Scientist: The target is an HPr domain-containing protein from Enterovibrio, possibly just one domain of it: MEEHVKAKVWLTGGFDLHVRPAARLARLMQGYDARVELAETVDGPWVCATRQAALVRLKLRSDYPVYIRASGQDKIAAMSVIVDCLEGVDCQQRENR
The starting binder is an antibody Fv: VH: EVQLVQSGPELKKPGASVKVSCKASGYGSTKYIINWVRQAPGQGLEWMGWINKDTGKQTYADDFKGRFVFSLDTSVSTAYLQISSLKAEDTAVYYCERPTLRSNWGQGTLVTVSS VL: DIQVTQSPSSLSASVGDRVTITCITSTDVSGLVNWYQQKPGKVPKLLISGSSFLHPGVPSRFSGSGSGTDFTLTISSLQPEDVATYYCLQDFGPPLTFGQGTKVEIK

The two are predicted to dock like this:
């Protein structure tokens, strides 16, 4: 149950995870039976992707990667969706609810 | 979807210079990390470094600090690898690559350095 | 710099065999190991990232595992189209480091 899949992602320029994009991401991730977490460093602190307020406080920059881990039944699907979203691909059209 | 198209093969003499281009196109093409990877004939893959297309910041592996220079022309969404003072051991295929879950490799550029 | 030692350097196996390729890093890389396949005459293709995340479109006979410094790529039932050289990459850096590669052939 603690088996994580992990990813290291570089943000596109112009990506801004403030109030509205953070709310959209948090709602999207709630549709998966998975715990998805983000961090600014490989050691955390880890922020749950369903927690809008915590996402807003995460300082994401194009000069630094974002680290992602996912666990749970839907971890593979959830990982694919969040990576697409963070890399500036339209994440709303793929397995979102 | 990002496509990476590299410039054609180069035949050079020792001491010359070469500039390999890597043109990115498609969604989000102007704002990503671009890796440069070398593969000498019959050899494995070797990470050379990267350039950040947003900021122009360059990072080099130790063995590639010096004669190898990454650069960027944002107006045409093109990254460049320049190799100066070419040596026979620089003979290799040079790849550019987008380092993500959507890993996408350029087709490679063969640089041959022959005396 | 983080050293990455890949083994074996080559192997020959029959169709249907289970194949295991090992990648050992000189320090803990927090599971940030990718696996690439390079078929003869082709560009490399990413199979697995983060040690165990199988990319969409990669056949399910491929799997990755490992933690700490020890990582494996497994092909559960080798197929003729799997003839290739396989590389691991530690993505903890910079600098990033490829393993030396493992050439897989059919007997």
């Amino acid at each position: 149950m603690e088996e994580h899949v992990k990813a290291k992602v570089w943000l596109t320029g112009g990506f801004d995870l403030h109030v509205r994009p953070a709310a959209r991401l948090a709602r999207l991730m709630q549709g998966y039976d998975a715990r998805v977490e983000l961090a600014e460093t490989v050691d955390g602190p880890w922020v749950c992707a369903t927690r809008q307020a915590a996402l807003v406080r995460l300082k994401l920059r194009s000069d630094y990667p974002v680290y992602i881990r996912a666990s749970g039944q839907d971890k593979i699907a959830a990982m694919s969706v969040i990576v697409d979203c963070l890399e500036g691909v339209d994440c709303q059209q793929r397995e979102n609810r | 979807e990002v496509q990476l198209v590299q410039s054609g093969p180069e035949l050079k003499k020792p001491g010359a210079s070469v500039k390999v281009s890597c043109k990115a196109s498609g969604y989000g093409s102007t704002k990503y990390i671009i890796n440069w990877v070398r593969q000498a004939p019959g050899q494995g893959l070797e990470w050379m470094g990267w350039i950040n297309k947003d900021t122009g910041k360059q990072t080099y592996a130790d063995d590639f600090k010096g004669r190898f220079v990454f650069s960027l022309d944002t107006s045409v969404s093109t990254a460049y690898l320049q190799i100066s003072s070419l040596k026979a051991e620089d003979t290799a295929v040079y790849y550019c690559e987008r380092p993500t879950l959507r890993s996408n490799w350029g087709q490679g550029t063969l640089v041959t350095v022959s005396s | 710099d983080i050293q990455v030692t890949q083994s074996p350097s080559s192997l020959s196996a029959s169709v249907g065999d289970r194949v295991t390729i090992t990648c050992i890093t000189s320090t803990d890389v927090s599971g940030l190991v990718n696996w690439y396949q390079q078929k003869p005459g082709k560009v490399p293709k990413l199979l697995i990232s983060g040690s165990s995340f199988l990319h969409p479109g990669v056949p399910s006979r491929f799997s990755g595992s490992g933690s700490g410094t020890d990582f494996t790529l497994t092909i559960s039932s080798l197929q003729p189209e799997d003839v290739a050289t396989y590389y691991c990459l530690q993505d903890f850096g910079p600098p990033l480091t490829f393993g030396q590669g493992t050439k897989v052939e059919i007997k």
Where do they meet?

Colleague: On the target's strand face around K6, K8 and Y67, the nearby loops bearing W10, V42 and S62, and the helix from I76 to E87. Numbering runs sequentially along each chain. All structures and binding effects here are computed, not measured.

Scientist: With that Fv as the reference, what's the predicted effect of VH K31→H plus VL L32→Q on binding?

Colleague: Strongly negative. In the reference, VH K31 in CDR-H1 rests on target G13, and VL L32 in CDR-L1 lies against target Y67. The variant has no reliable docking position. Polar glutamine may suit that aromatic ring poorly, but either replacement could be responsible.

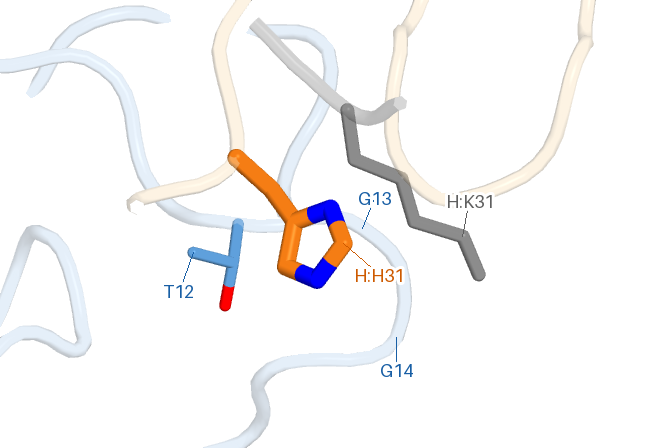
VH K31→H near target T12, G13 and G14, with the old side chain gray, the new one orange and target residues blue. Dashes in these pictures mark polar contacts in a single prediction; the description keeps to bonds found in a majority of the models.

Scientist: Should I expect VH Y32→N to leave binding intact, or change it?

Colleague: Expect it to stay about intact. The CDR-H1 tyrosine leans on target T12, whereas the shorter asparagine finds no lasting partner, and VH K31 also leaves target G13. Those loop contacts seem to contribute little. The reference stays.

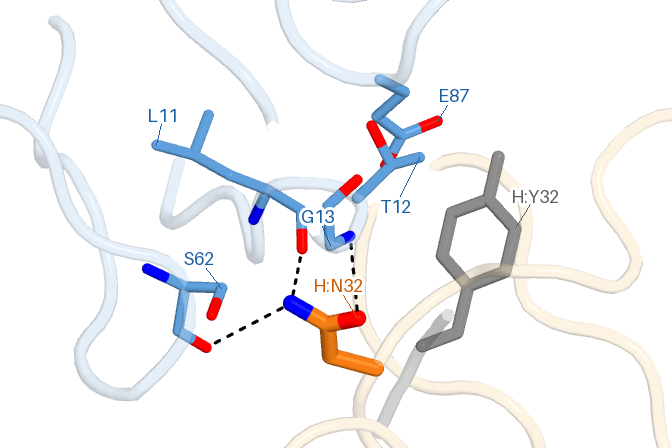
VH Y32→N with target L11, T12, G13, S62 and E87.

Scientist: Say whether VH L101→Q raises predicted binding.

Colleague: It does. Leucine at this CDR-H3 position packs against target V83. Glutamine keeps that contact and adds a hydrogen bond to the backbone of target K8, probably bridging helix and strand to good effect, even though VH K31 loses touch with target G13. This variant becomes the reference.

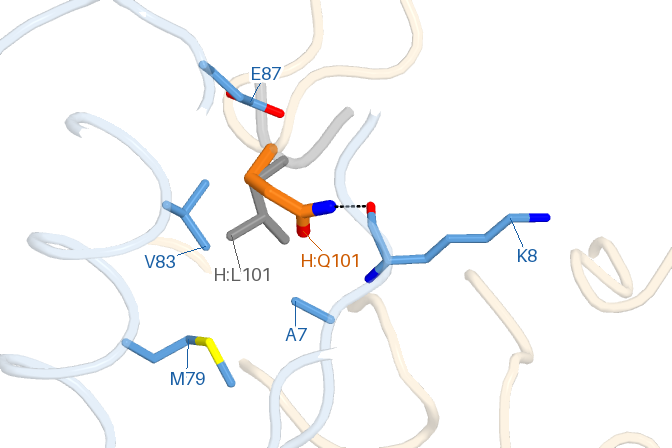
VH L101→Q with target A7, K8, M79, V83 and E87.

Scientist: Would VL L32→I with VL G50→L make a stronger or a weaker candidate?

Colleague: Much weaker, the predictions suggest. VL L32 sits on target Y67, and VL G50 in CDR-L2 just grazes target K6; after the replacements, the complex cannot be modelled with confidence. Isoleucine branches closer to the backbone, and leucine needs far more room than glycine, so either might spoil the fit. Neither is kept.

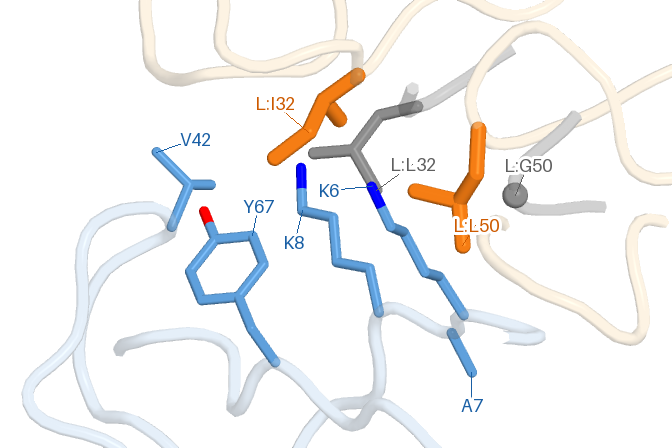
VL L32→I and VL G50→L with target K6, A7, K8, V42 and Y67.

Scientist: Is complex formation favoured or disfavoured by VH Y32→H with VL S30→D?

Colleague: Strongly disfavoured, as modelled. Where tyrosine only brushes target T12, histidine packs and hydrogen-bonds along the backbone of target L11, T12 and G13. In CDR-L1, aspartate retains serine's backbone bond to target K6 and its contact with target V42, and adds a salt bridge to that lysine. These richer contacts don't explain the decline, and both replacements are dropped.

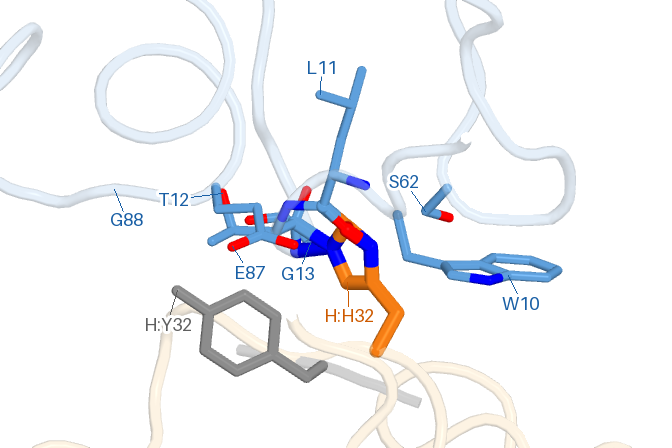
VH Y32→H with target W10, L11, T12, G13, S62, E87 and G88.

Scientist: Which direction does predicted affinity move with VL S30→K?

Colleague: Upward. Serine's backbone bond to target K6 goes, but lysine still lies against target V42 and reaches target D43 for a salt bridge. A long, positive side chain appears to suit this acidic loop. This is the new reference.

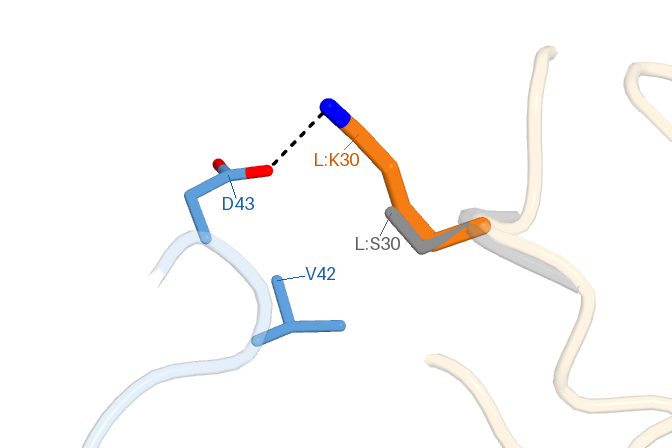
VL S30→K with target V42 and D43.

Scientist: What's the modelled effect of VL D91→I on binding?

Colleague: Sharply negative. This CDR-L3 aspartate holds target K8 through both a backbone hydrogen bond and a salt bridge. With isoleucine, no dependable binding arrangement emerges. A branched hydrophobic group may crowd the lysine or disturb the backbone bond. The reference stands.

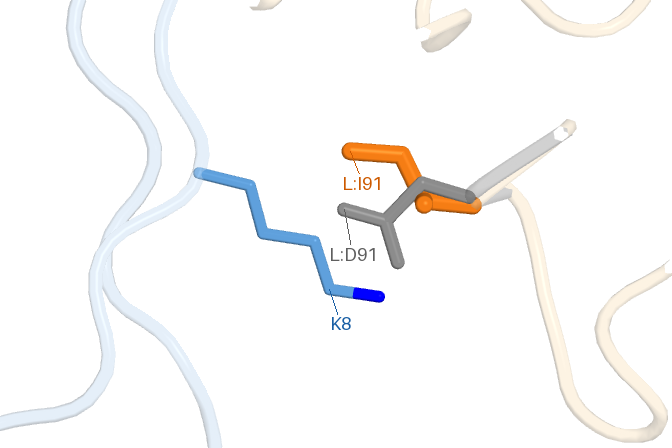
VL D91→I beside target K8, with the variant laid onto the earlier design's pose.

Scientist: Should I expect VH D54→N to preserve binding, or change it?

Colleague: It is predicted to preserve it. The CDR-H2 aspartate hydrogen-bonds to target S62 and packs against it; asparagine keeps the bond, with less packing. A hydroxyl can pair with either, so the charge looks unnecessary. The reference keeps aspartate.

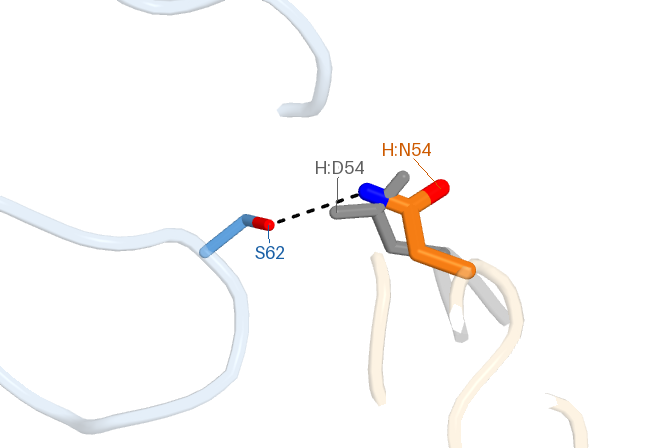
VH D54→N beside target S62.

Scientist: Say whether VH P99→D with VL D91→N raises computed binding.

Colleague: It does. The CDR-H3 proline packs against target W10, while aspartate only skims target W10 and E87. VL N91 gives up the salt bridge with target K8 but keeps the backbone bond, and VL F92 gains another to the same residue. So the salt bridge seems dispensable here, and isoleucine's trouble may lie in its shape or lack of polarity. The credit can't be divided, and both replacements enter the reference.

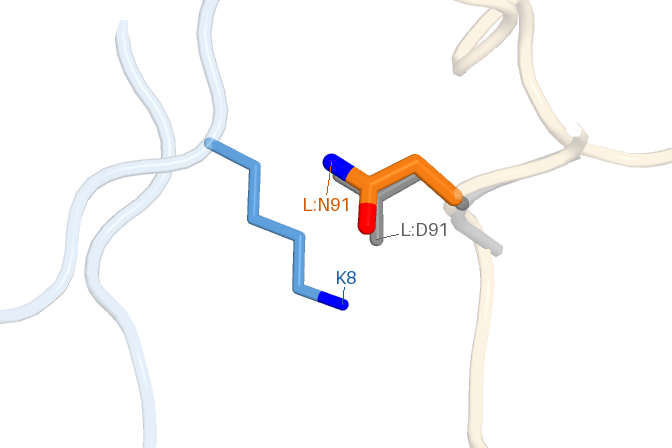
VL D91→N beside target K8.

Scientist: Would VH I33→V with VL G93→K be a stronger or a weaker candidate?

Colleague: Weaker, by prediction. Valine in CDR-H1 packs against target W10 as isoleucine does. The CDR-L3 glycine lightly touches target K8, but lysine finds no stable partner, and the backbone bond from VL F92 disappears. VH D99 gains a hydrogen bond and packing with target W10, and VH R102 meets target V89, without making up the difference. Losing glycine's flexibility, or placing a positive charge near target K8, could be the cost. Neither replacement is retained.

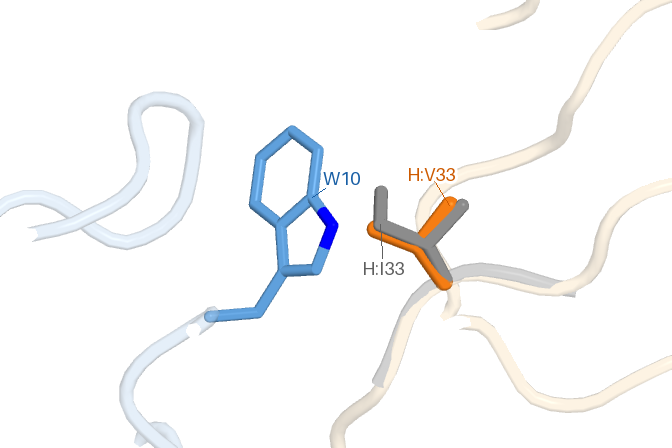
VH I33→V beside target W10.

Scientist: Is complex formation favoured or disfavoured by VH I33→V with VL F53→L?

Colleague: Neither; it is computed to be about the same. Valine again covers target W10. In CDR-L2, phenylalanine spans target V5, I76, M79 and S80, while the smaller leucine reaches only target M79. The VL F92 bond goes too, but new hydrogen bonds from VH D99 to target W10 and VL N91 to target K8 may compensate. Since valine is tolerated here, VL G93→K looks the likelier cause of the previous decline, though it isn't isolated. The reference is unchanged.

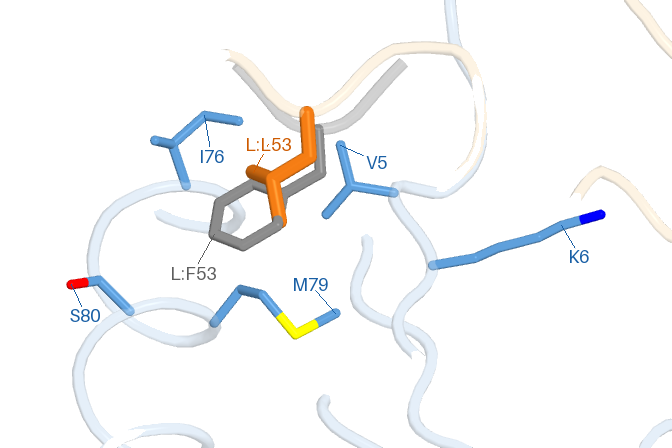
VL F53→L with target V5, K6, I76, M79 and S80.

Scientist: Which way does expected affinity move with VH I33→L and VH N52→R?

Colleague: Downward. Leucine still meets target W10, and arginine in CDR-H2 preserves asparagine's hydrogen bond to the backbone of target S62. However, VH D54 loses both its bond and its packing with that serine. The bulky arginine may displace its neighbour, though leucine could share the blame. Both are left out.

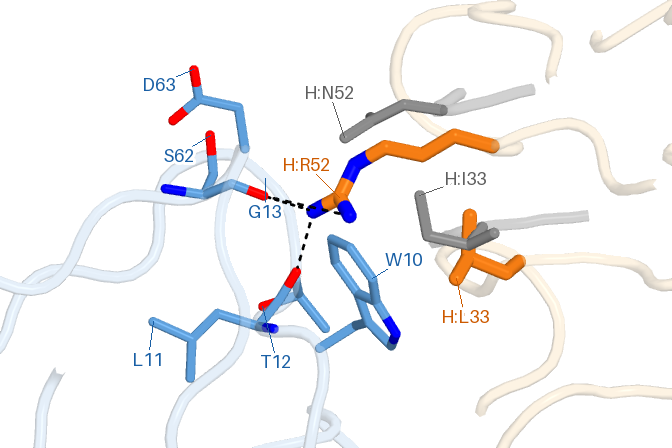
VH N52→R and VH I33→L with target W10, L11, T12, G13, S62 and D63.

Scientist: What's the predicted effect of VL K30→D on binding?

Colleague: Negative. Aspartate keeps the contact with target V42 and recovers the backbone bond to target K6, but forfeits the salt bridge with target D43. New packing of VH R102 on target V89 and VL F92 on target V42 doesn't offset it. That supports a preference for positive charge near this acidic residue, and lysine stays.

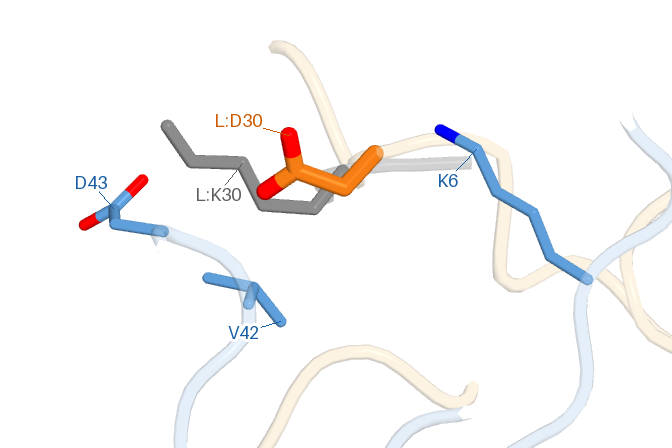
VL K30→D with target K6, V42 and D43.

Scientist: On the present reference, should I expect VH D54→N to leave binding intact?

Colleague: Yes, it is modelled as roughly unchanged. Asparagine again keeps the hydrogen bond to target S62 with less packing, and this time VH N52 loses its bond to that serine's backbone. The loop seems to tolerate some loosening. Aspartate remains.

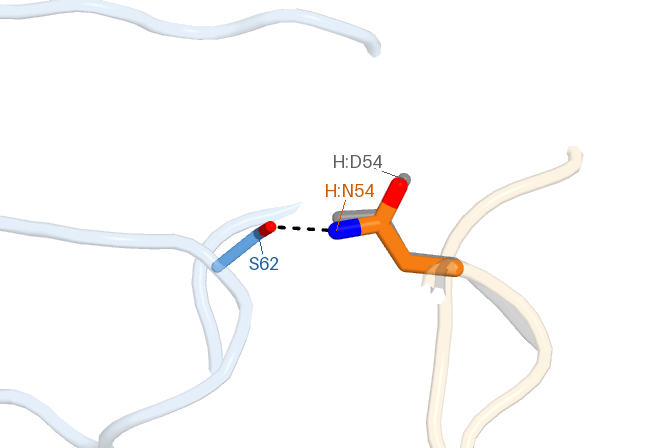
VH D54→N beside target S62.

Scientist: Say whether VH K31→L raises predicted binding.

Colleague: It doesn't; binding comes out essentially flat. Lysine only grazes target L11, T12 and G13, and leucine makes no persistent contact. VH Y32 and VH D99 pick up contacts with target W10, while VH D54 loses its bond to target S62. VH position 31 looks peripheral, which points tentatively to VL L32→Q as the problem in the first variant. The reference holds.

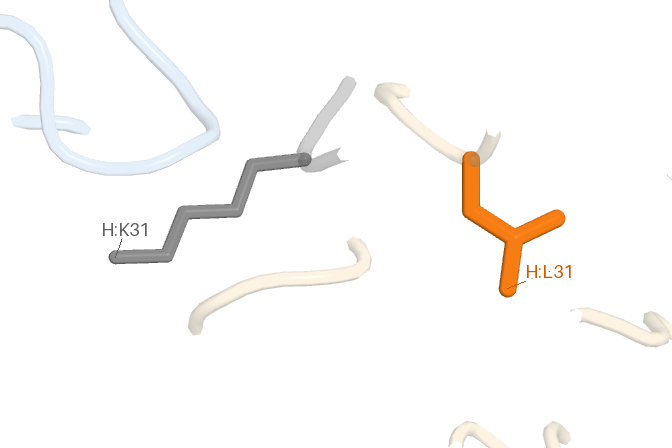
VH K31→L, with the old binder laid onto the new pose and no target residue close enough to be drawn.

Scientist: Which design is best overall?

Colleague: The one carrying VH P99→D, VH L101→Q, VL S30→K and VL D91→N. It is predicted to bind far better than the start, with a confidently modelled interface.
Its sequence is: VH: EVQLVQSGPELKKPGASVKVSCKASGYGSTKYIINWVRQAPGQGLEWMGWINKDTGKQTYADDFKGRFVFSLDTSVSTAYLQISSLKAEDTAVYYCERDTQRSNWGQGTLVTVSS VL: DIQVTQSPSSLSASVGDRVTITCITSTDVKGLVNWYQQKPGKVPKLLISGSSFLHPGVPSRFSGSGSGTDFTLTISSLQPEDVATYYCLQNFGPPLTFGQGTKVEIK

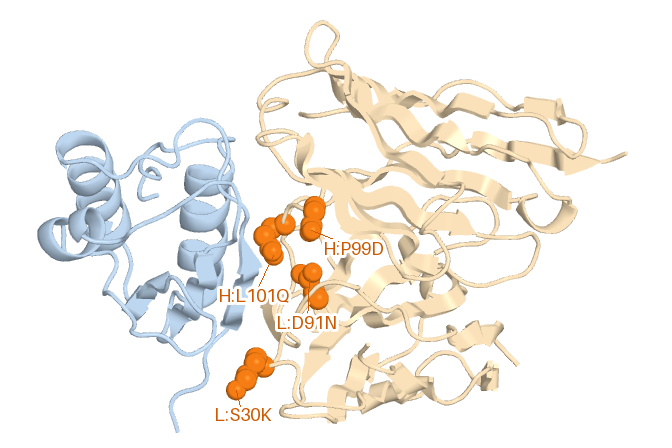
The whole final complex, with the target pale blue, the binder pale orange and side chains that differ from the start as orange spheres.

Scientist: So what does this target want from a binder?

Colleague: The predictions favour polar partners around target K8: glutamine at VH 101, which also packs against target V83 and E87, and backbone bonds from VL N91 and VL F92. That asparagine is supported only in company with VH D99. They also favour lysine at VL 30, facing target D43.

Hydrophobic side chains cover the rest: VH I33 and VH W50 on target W10, VL L32 on target Y67, and VL F53 on the patch around target M79. Small polar residues at VH 52 and 54 meet target S62, and VH R102 pairs with target D84, though neither it nor VH W50 is varied.

The predictions argue against isoleucine at VL 91 and aspartate at VL 30. Less certainly, because these replacements come in pairs, they discourage changing VL L32, enlarging VL G50 or VL G93, and placing arginine at VH 52 or histidine at VH 32. Extra contacts alone do not guarantee stronger predicted binding.